Nanobody variants against the ParE toxin

An isoleucine sits in a loop of our target, the ParE toxin of an actinomycete parDE toxin-antitoxin system, where all three CDR loops of the starting nanobody meet it.

Target: MYDVTTDQQAHAQLDALPAEALGYLAEARAVLEVAPWNGEPINTGYPDAPVRTLLFGAHGEGMVVYLILEDRRQVDLLKILWLS

Starting nanobody: EVQLVESGGGLVQPGGSLRLSCAASGRTDNIMFKAWYRQAPGKGRELVAGIGITGLLKYADSVKGRFTISRDNAKNTLYLQMNSLRPEDTAVYYCVALSYEFRGGDERNYESDVYWGQGTLVTVSS

Modelled complex:
């Protein structure tokens, strides 16, 4: 399983999430602990790119951008967006 | 900087069809996600359909089989074909684009921005 951490750049975004979003983000973290490579790569010219995106929320309200550090079995959350 | 302009909204009867367009201008080479969201009166925004940078499609369950998202990269235009419209599809529909840009150094050093259009109203009523 991957260890999911939050990069400093995402701390303010995490702190700004409403309570509803935190619940959905916890579900997204669980997915990233198991299968982080299933997210969308950040560009098509590099489909094995370690920076990926995952939608979360019951209606796709959120997106997390994350970095996979495969050599450490770590996922680092870079950006957390809640679109409401 | 990206500017998004939606068109194609209007009044339509239940069972009818509409096609929404979203023309993008400005810098479009760093867009990692494009989507249609909607907001009905008194409700939050919800994803209707999205297309990721690899072409992976995502649809809200309530629109699967009725709505089709597509893009024309040569025209920098995103489309939403809406068929079999229902009164509950009444909402303001927004075109959304997410950008990224690496700021140099390591892979963690990037910026991301969200761009919204002004929205286009779709009303489905008899």
């Amino acid at each position: 399983m991957y260890d999911v951490t939050t990069d400093q750049q995402a701390h303010a975004q995490l702190d700004a999430l409403p309570a509803e979003a935190l619940g959905y983000l916890a579900e997204a973290r669980a997915v990233l602990e198991v299968a982080p490579w299933n997210g969308e790569p950040i560009n098509t010219g590099y489909p094995d790119a370690p920076v990926r995106t995952l939608l979360f929320g019951a209606h796709g309200e959120g997106m997390v951008v994350y970095l996979i550090l495969e050599d450490r079995r770590q996922v680092d959350l870079l950006k957390i967006l809640w679109l409401s | 900087e990206v500017q998004l302009v939606e068109s194609g909204g209007g009044l339509v009867q239940p069972g009818g069809s509409l096609r929404l367009s979203c023309a993008a201008s400005g810098r479009t080479d760093n867009i990692m996600f494009k989507a249609w969201y909607r907001q009905a009166p008194g409700k939050g925004r919800e994803l209707v359909a999205g297309i990721g940078i690899t072409g992976l499609l995502k649809y809200a369950d309530s629109v699967k089989g009725r709505f089709t998202i597509s893009r024309d990269n040569a025209k920098n235009t995103l489309y939403l074909q809406m068929n079999s419209l229902r009164p509950e599809d009444t909402a303001v529909y927004y075109c959304v684009a997410l950008s990224y840009e690496f700021r140099g150094g390591d892979e963690r050093n990037y910026e991301s921005d969200v761009y919204w259009g002004q929205g286009t109203l779709v009303t489905v009523s008899s």

That isoleucine is ParE I42. Target residues are always marked ParE, and numbering runs sequentially along each chain, not by an antibody scheme. Every structure and binding verdict here is computed, not measured. Each round mutates the template, the best design so far.

1. Q: Suppose L98→K and S112→P are present in CDR3. Is the nanobody predicted to bind more poorly?
A: Yes, far more poorly. L98 rests against ParE M63 and S112 against ParE K79, but the variant cannot be placed reliably. Charge at a greasy contact or a proline-constrained backbone could be responsible.

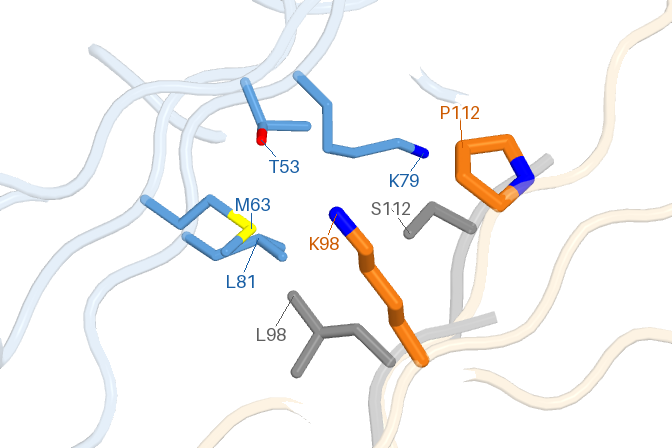
L98→K and S112→P laid onto the template's pose, with old side chains gray, new ones orange and ParE T53, M63, K79 and L81 blue. Each close-up shows one of several predicted models, with close polar atoms joined by dashes; the description keeps to bonds found in a majority of the models.

2. Q: Is the L56→Y variant expected to bind more tightly than the template?
A: No; predicted binding is weaker. In CDR2, L56 lies against ParE E40. The ring may be too bulky there, though without a trustworthy pose that is a guess.

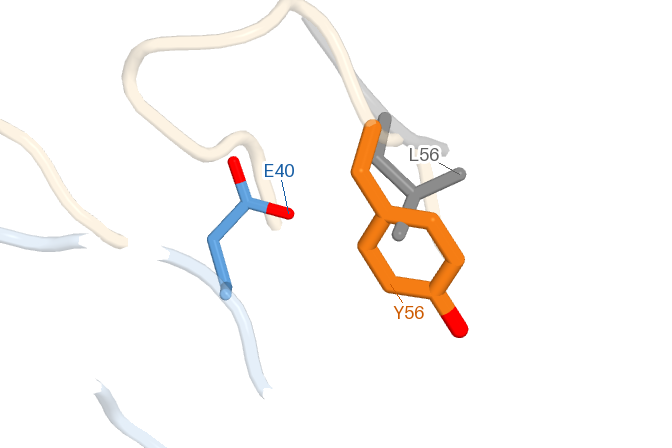
L56→Y with ParE E40.

3. Q: Does Y100→R, in CDR3, hurt or help predicted binding?
A: It hurts. Y100 leans on ParE I42 and hydrogen-bonds to ParE N43, whereas the arginine variant finds no dependable placement. A charged group probably makes a poor neighbour for isoleucine.

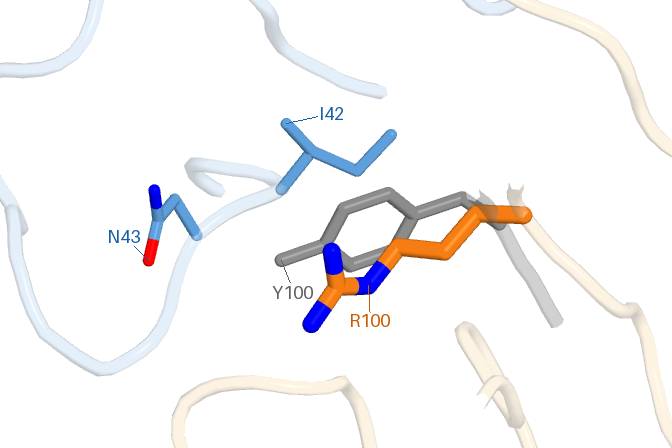
Y100→R with ParE I42 and N43.

4. Q: Say we introduce Y100→F and S112→V. Gain, loss, or no real change?
A: A predicted gain, and both enter the template. F100 gives up the hydrogen bond to ParE N43, keeps ParE I42 and adds ParE V65. Where serine met ParE K79, V112 grazes ParE V65, K79 and L81. Shedding hydroxyls may suit this largely nonpolar surface, but neither mutation can be credited alone.

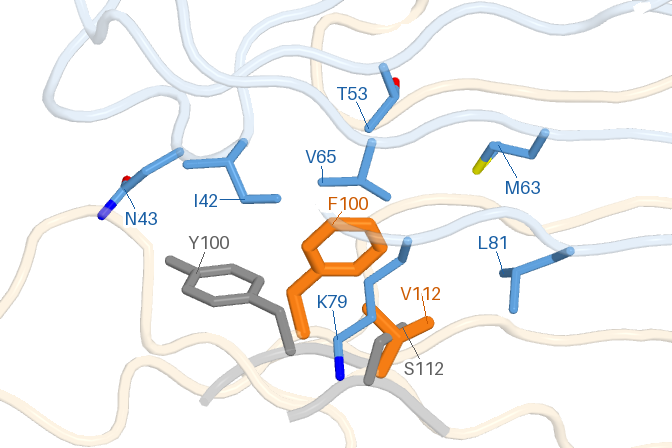
Y100→F and S112→V with ParE I42, N43, V65, K79 and L81.

5. Q: What would you expect Y110→I, in CDR3, to do to binding?
A: Probably strengthen it greatly, and the template adopts it. Tyrosine touched ParE I42 and V51. Isoleucine keeps ParE I42, reaches the strand residues ParE L78 and K79, and makes a backbone hydrogen bond to the latter. The smaller side chain may let CDR3 settle against that strand. Elsewhere, L98 gains ParE L83 and F102 gains ParE I42.

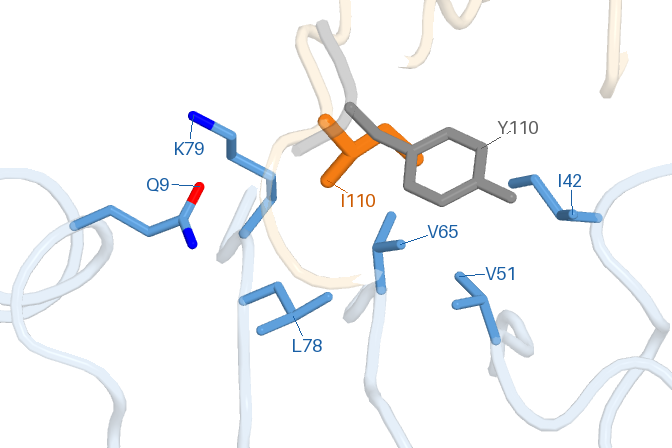
Y110→I with ParE I42, V51, L78 and K79.

6. Q: Does L98→D leave predicted binding better or worse than the template's?
A: Far worse. L98 now contacts ParE M63 and L83, and the aspartate variant has no reliable pose. Both charges have accompanied large losses here, this time without a second mutation, suggesting that the position needs a hydrophobic residue.

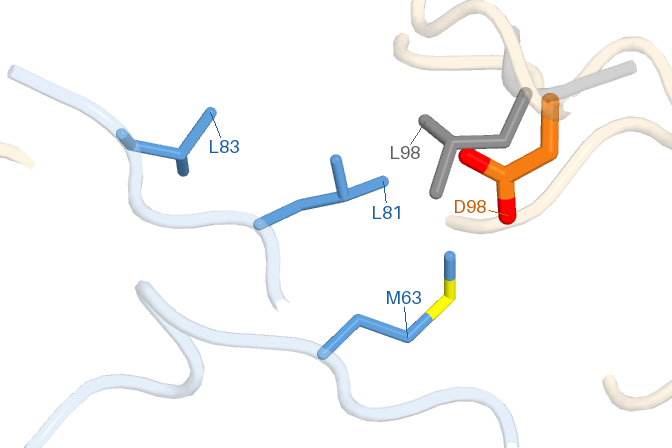
L98→D with ParE M63, L81 and L83.

7. Q: Suppose I110→E and V112→I are present. Do we expect a poorer binder?
A: Yes, a much poorer one. E110 retains the backbone bond to ParE K79 but loses the packing against ParE I42, L78 and K79. I112 keeps ParE K79 and adds ParE L81. The lost packing is the likelier cause, though the pair leaves that unproven.

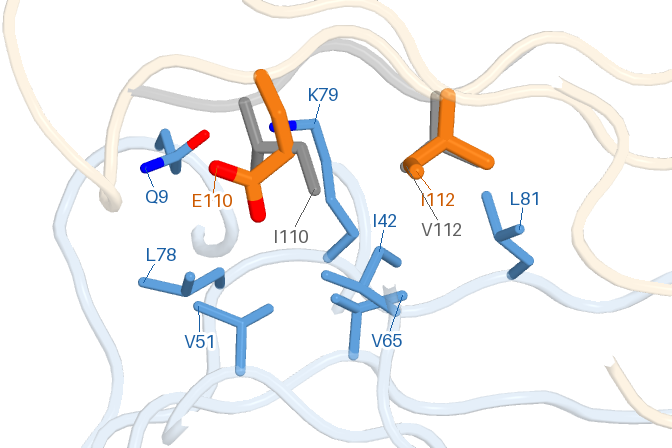
I110→E and V112→I with ParE I42, L78, K79 and L81.

8. Q: Is the CDR3 variant R108→Y predicted to bind more tightly than the template?
A: No; modelled binding is much weaker. Arginine forms salt bridges with ParE D7 and D76. Tyrosine preserves the backbone hydrogen bond to ParE Q9 and lies against ParE L67, but that apparently cannot replace the charge pairing.

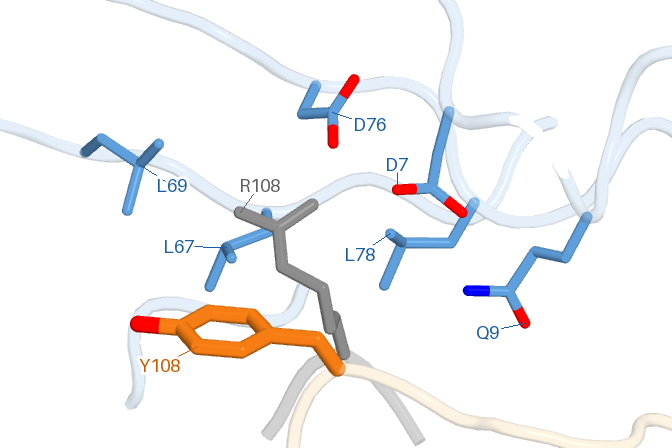
R108→Y with ParE D7, Q9, L67 and D76.

9. Q: Do I53→L and T54→H, in CDR2, hurt or help predicted binding?
A: They hurt. L53 keeps ParE N43 and T44 but lets go of ParE E40 and I42. H54 trades threonine's side-chain hydrogen bond to ParE E40 for bonds to the backbone of ParE P41 and N43. The new bonds seem not to repay the losses, and either mutation may be responsible.

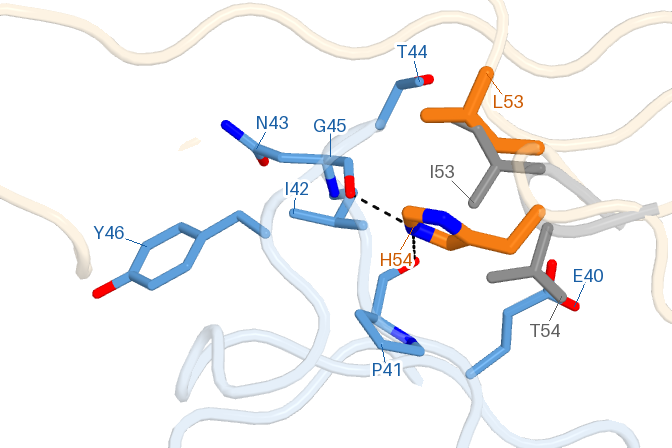
I53→L and T54→H with ParE E40 through Y46.

10. Q: Say we put V114→F into CDR3. Gain, loss, or no real change?
A: A large predicted loss. Valine touches ParE L83; phenylalanine touches ParE L81 too, but L98 loses ParE L83 and E107 loses ParE P50. The ring may crowd its neighbours out of position.

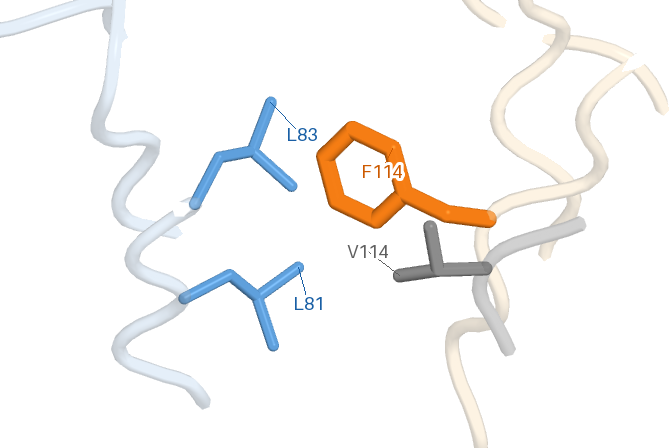
V114→F with ParE L81 and L83.

11. Q: What would you expect from T54→S with G55→Y, in CDR2?
A: Probably weaker binding. Serine reproduces threonine's contacts with ParE E40 and P41. Glycine only brushes ParE E40, and tyrosine finds no lasting partner. E107 loses ParE P50, but the local contacts do not explain the decline.

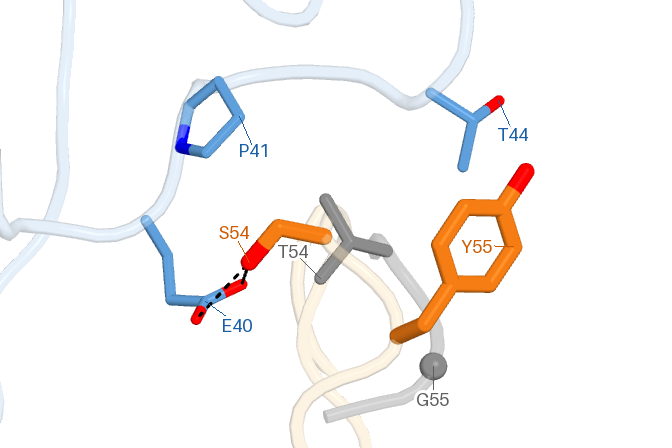
T54→S and G55→Y with ParE E40, P41 and T44.

12. Q: Do M32→V, in CDR1, and V112→W leave predicted binding better or worse?
A: Much worse. The shorter V32 holds ParE I42 but loses ParE T53. W112 spreads from ParE K79 onto ParE V65 and L81, while I53 and I110 lose ParE I42 and L98 loses ParE L83. Lost reach, excess bulk or both could explain it.

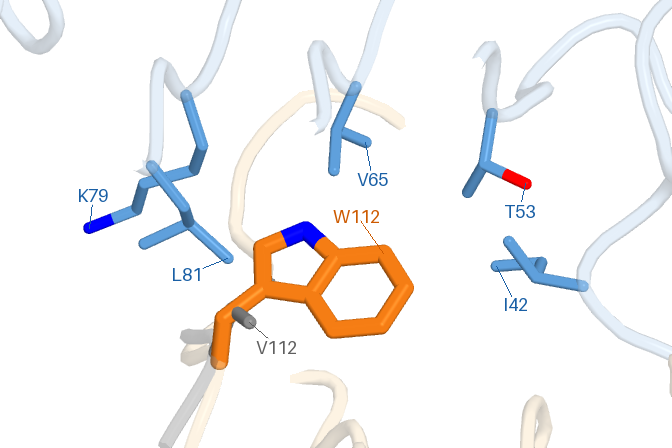
V112→W with ParE V65, K79 and L81.

13. Q: Suppose F100→L is present. Is the predicted binding poorer?
A: No, about as good as before, and the template keeps F100. Leucine also rests on ParE I42, suggesting that nonpolar character matters more here than a ring. M32 and I110 lose ParE I42 without evident cost.

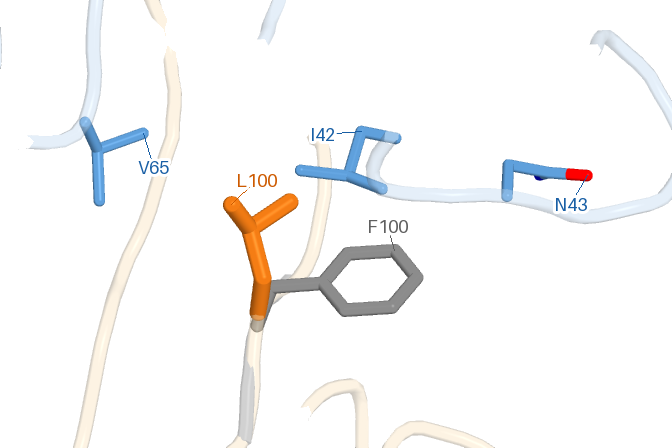
F100→L with ParE I42, N43 and V65.

14. Q: Is the CDR2 variant G52→F expected to bind more tightly than the template?
A: Yes, predicted binding is tighter, and F52 is carried forward. Glycine scarcely reaches ParE E40, whereas the ring lies against ParE E40 and L55. Filling that space seems to outweigh losing the backbone hydrogen bonds from I53 and T54 to ParE E40.

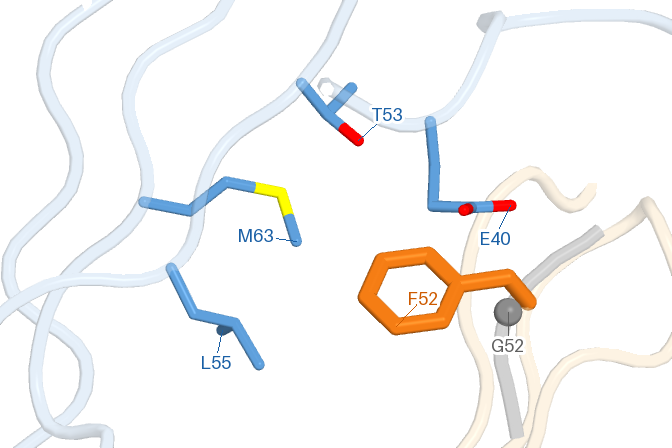
G52→F with ParE E40, T53, L55 and M63.

15. Q: Does K58→R, in CDR2, hurt or help predicted binding?
A: Neither, so K58 stays. Lysine skims ParE L55 and arginine meets it more fully, but the charge is unchanged and the extra contact seems worth little.

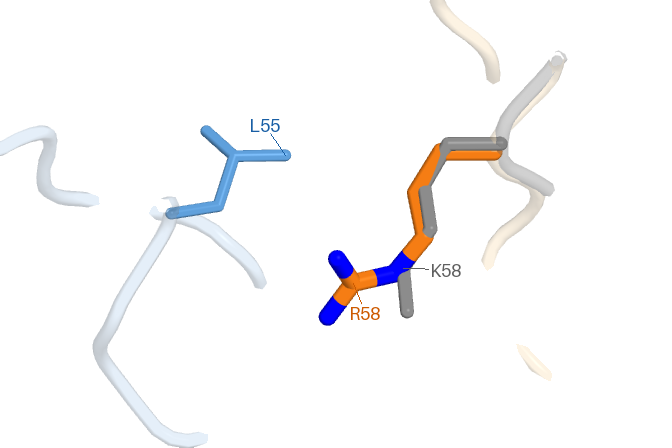
K58→R with ParE L55.

16. Q: Say we build E111→T and V114→D into CDR3. Gain, loss, or no real change?
A: A predicted loss. Either residue at 111 hardly meets ParE K79. D114 still touches ParE L83, setting a charge against leucine, while hydrogen bonds from I110 to ParE K79 and from E46 to ParE H59 disappear. Aspartate is a plausible cause, but is not tested alone.

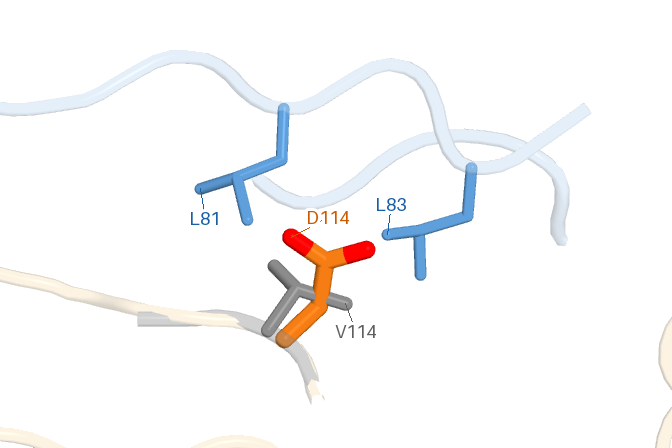
V114→D with ParE L81 and L83.

The best design overall is the round 14 template, carrying G52→F, Y100→F, Y110→I and S112→V. Its interface is confidently modelled, and it is predicted to bind far better than the start.

Final nanobody: EVQLVESGGGLVQPGGSLRLSCAASGRTDNIMFKAWYRQAPGKGRELVAGIFITGLLKYADSVKGRFTISRDNAKNTLYLQMNSLRPEDTAVYYCVALSFEFRGGDERNIEVDVYWGQGTLVTVSS

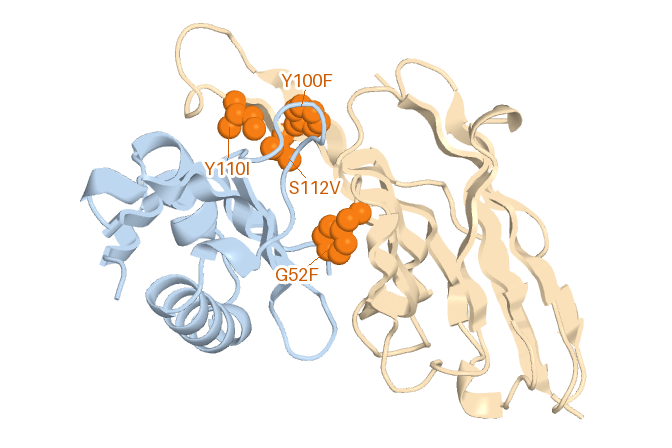
The final complex, with ParE pale blue, the nanobody pale orange and side chains that differ from the start as orange spheres.

So what does ParE want from a binder? The predictions favor well-sized hydrophobic side chains across CDR3: leucine at 98 against ParE M63 and L83, phenylalanine or leucine at 100 on ParE I42, isoleucine at 110 along ParE L78 and K79, and valine at 114. Valine at 112 fits too, though its separate contribution is unknown. At 108 they favor arginine, paired with ParE D7 and D76.

In CDR2 they favor phenylalanine at 52, with I53, T54, G55 and L56 retained beside the loop from ParE E40 to T44. M32 and F33 in CDR1, and framework residues including Y37, L47 and W116, complete the modelled interface, though none is varied alone.

The predictions argue against charge at 98 and 100, and probably at 110 and 114, and against aromatic rings at 56, 108, 110 and 114. Added bulk appears useful where it fills open space, and extra contacts alone do not ensure better predicted binding.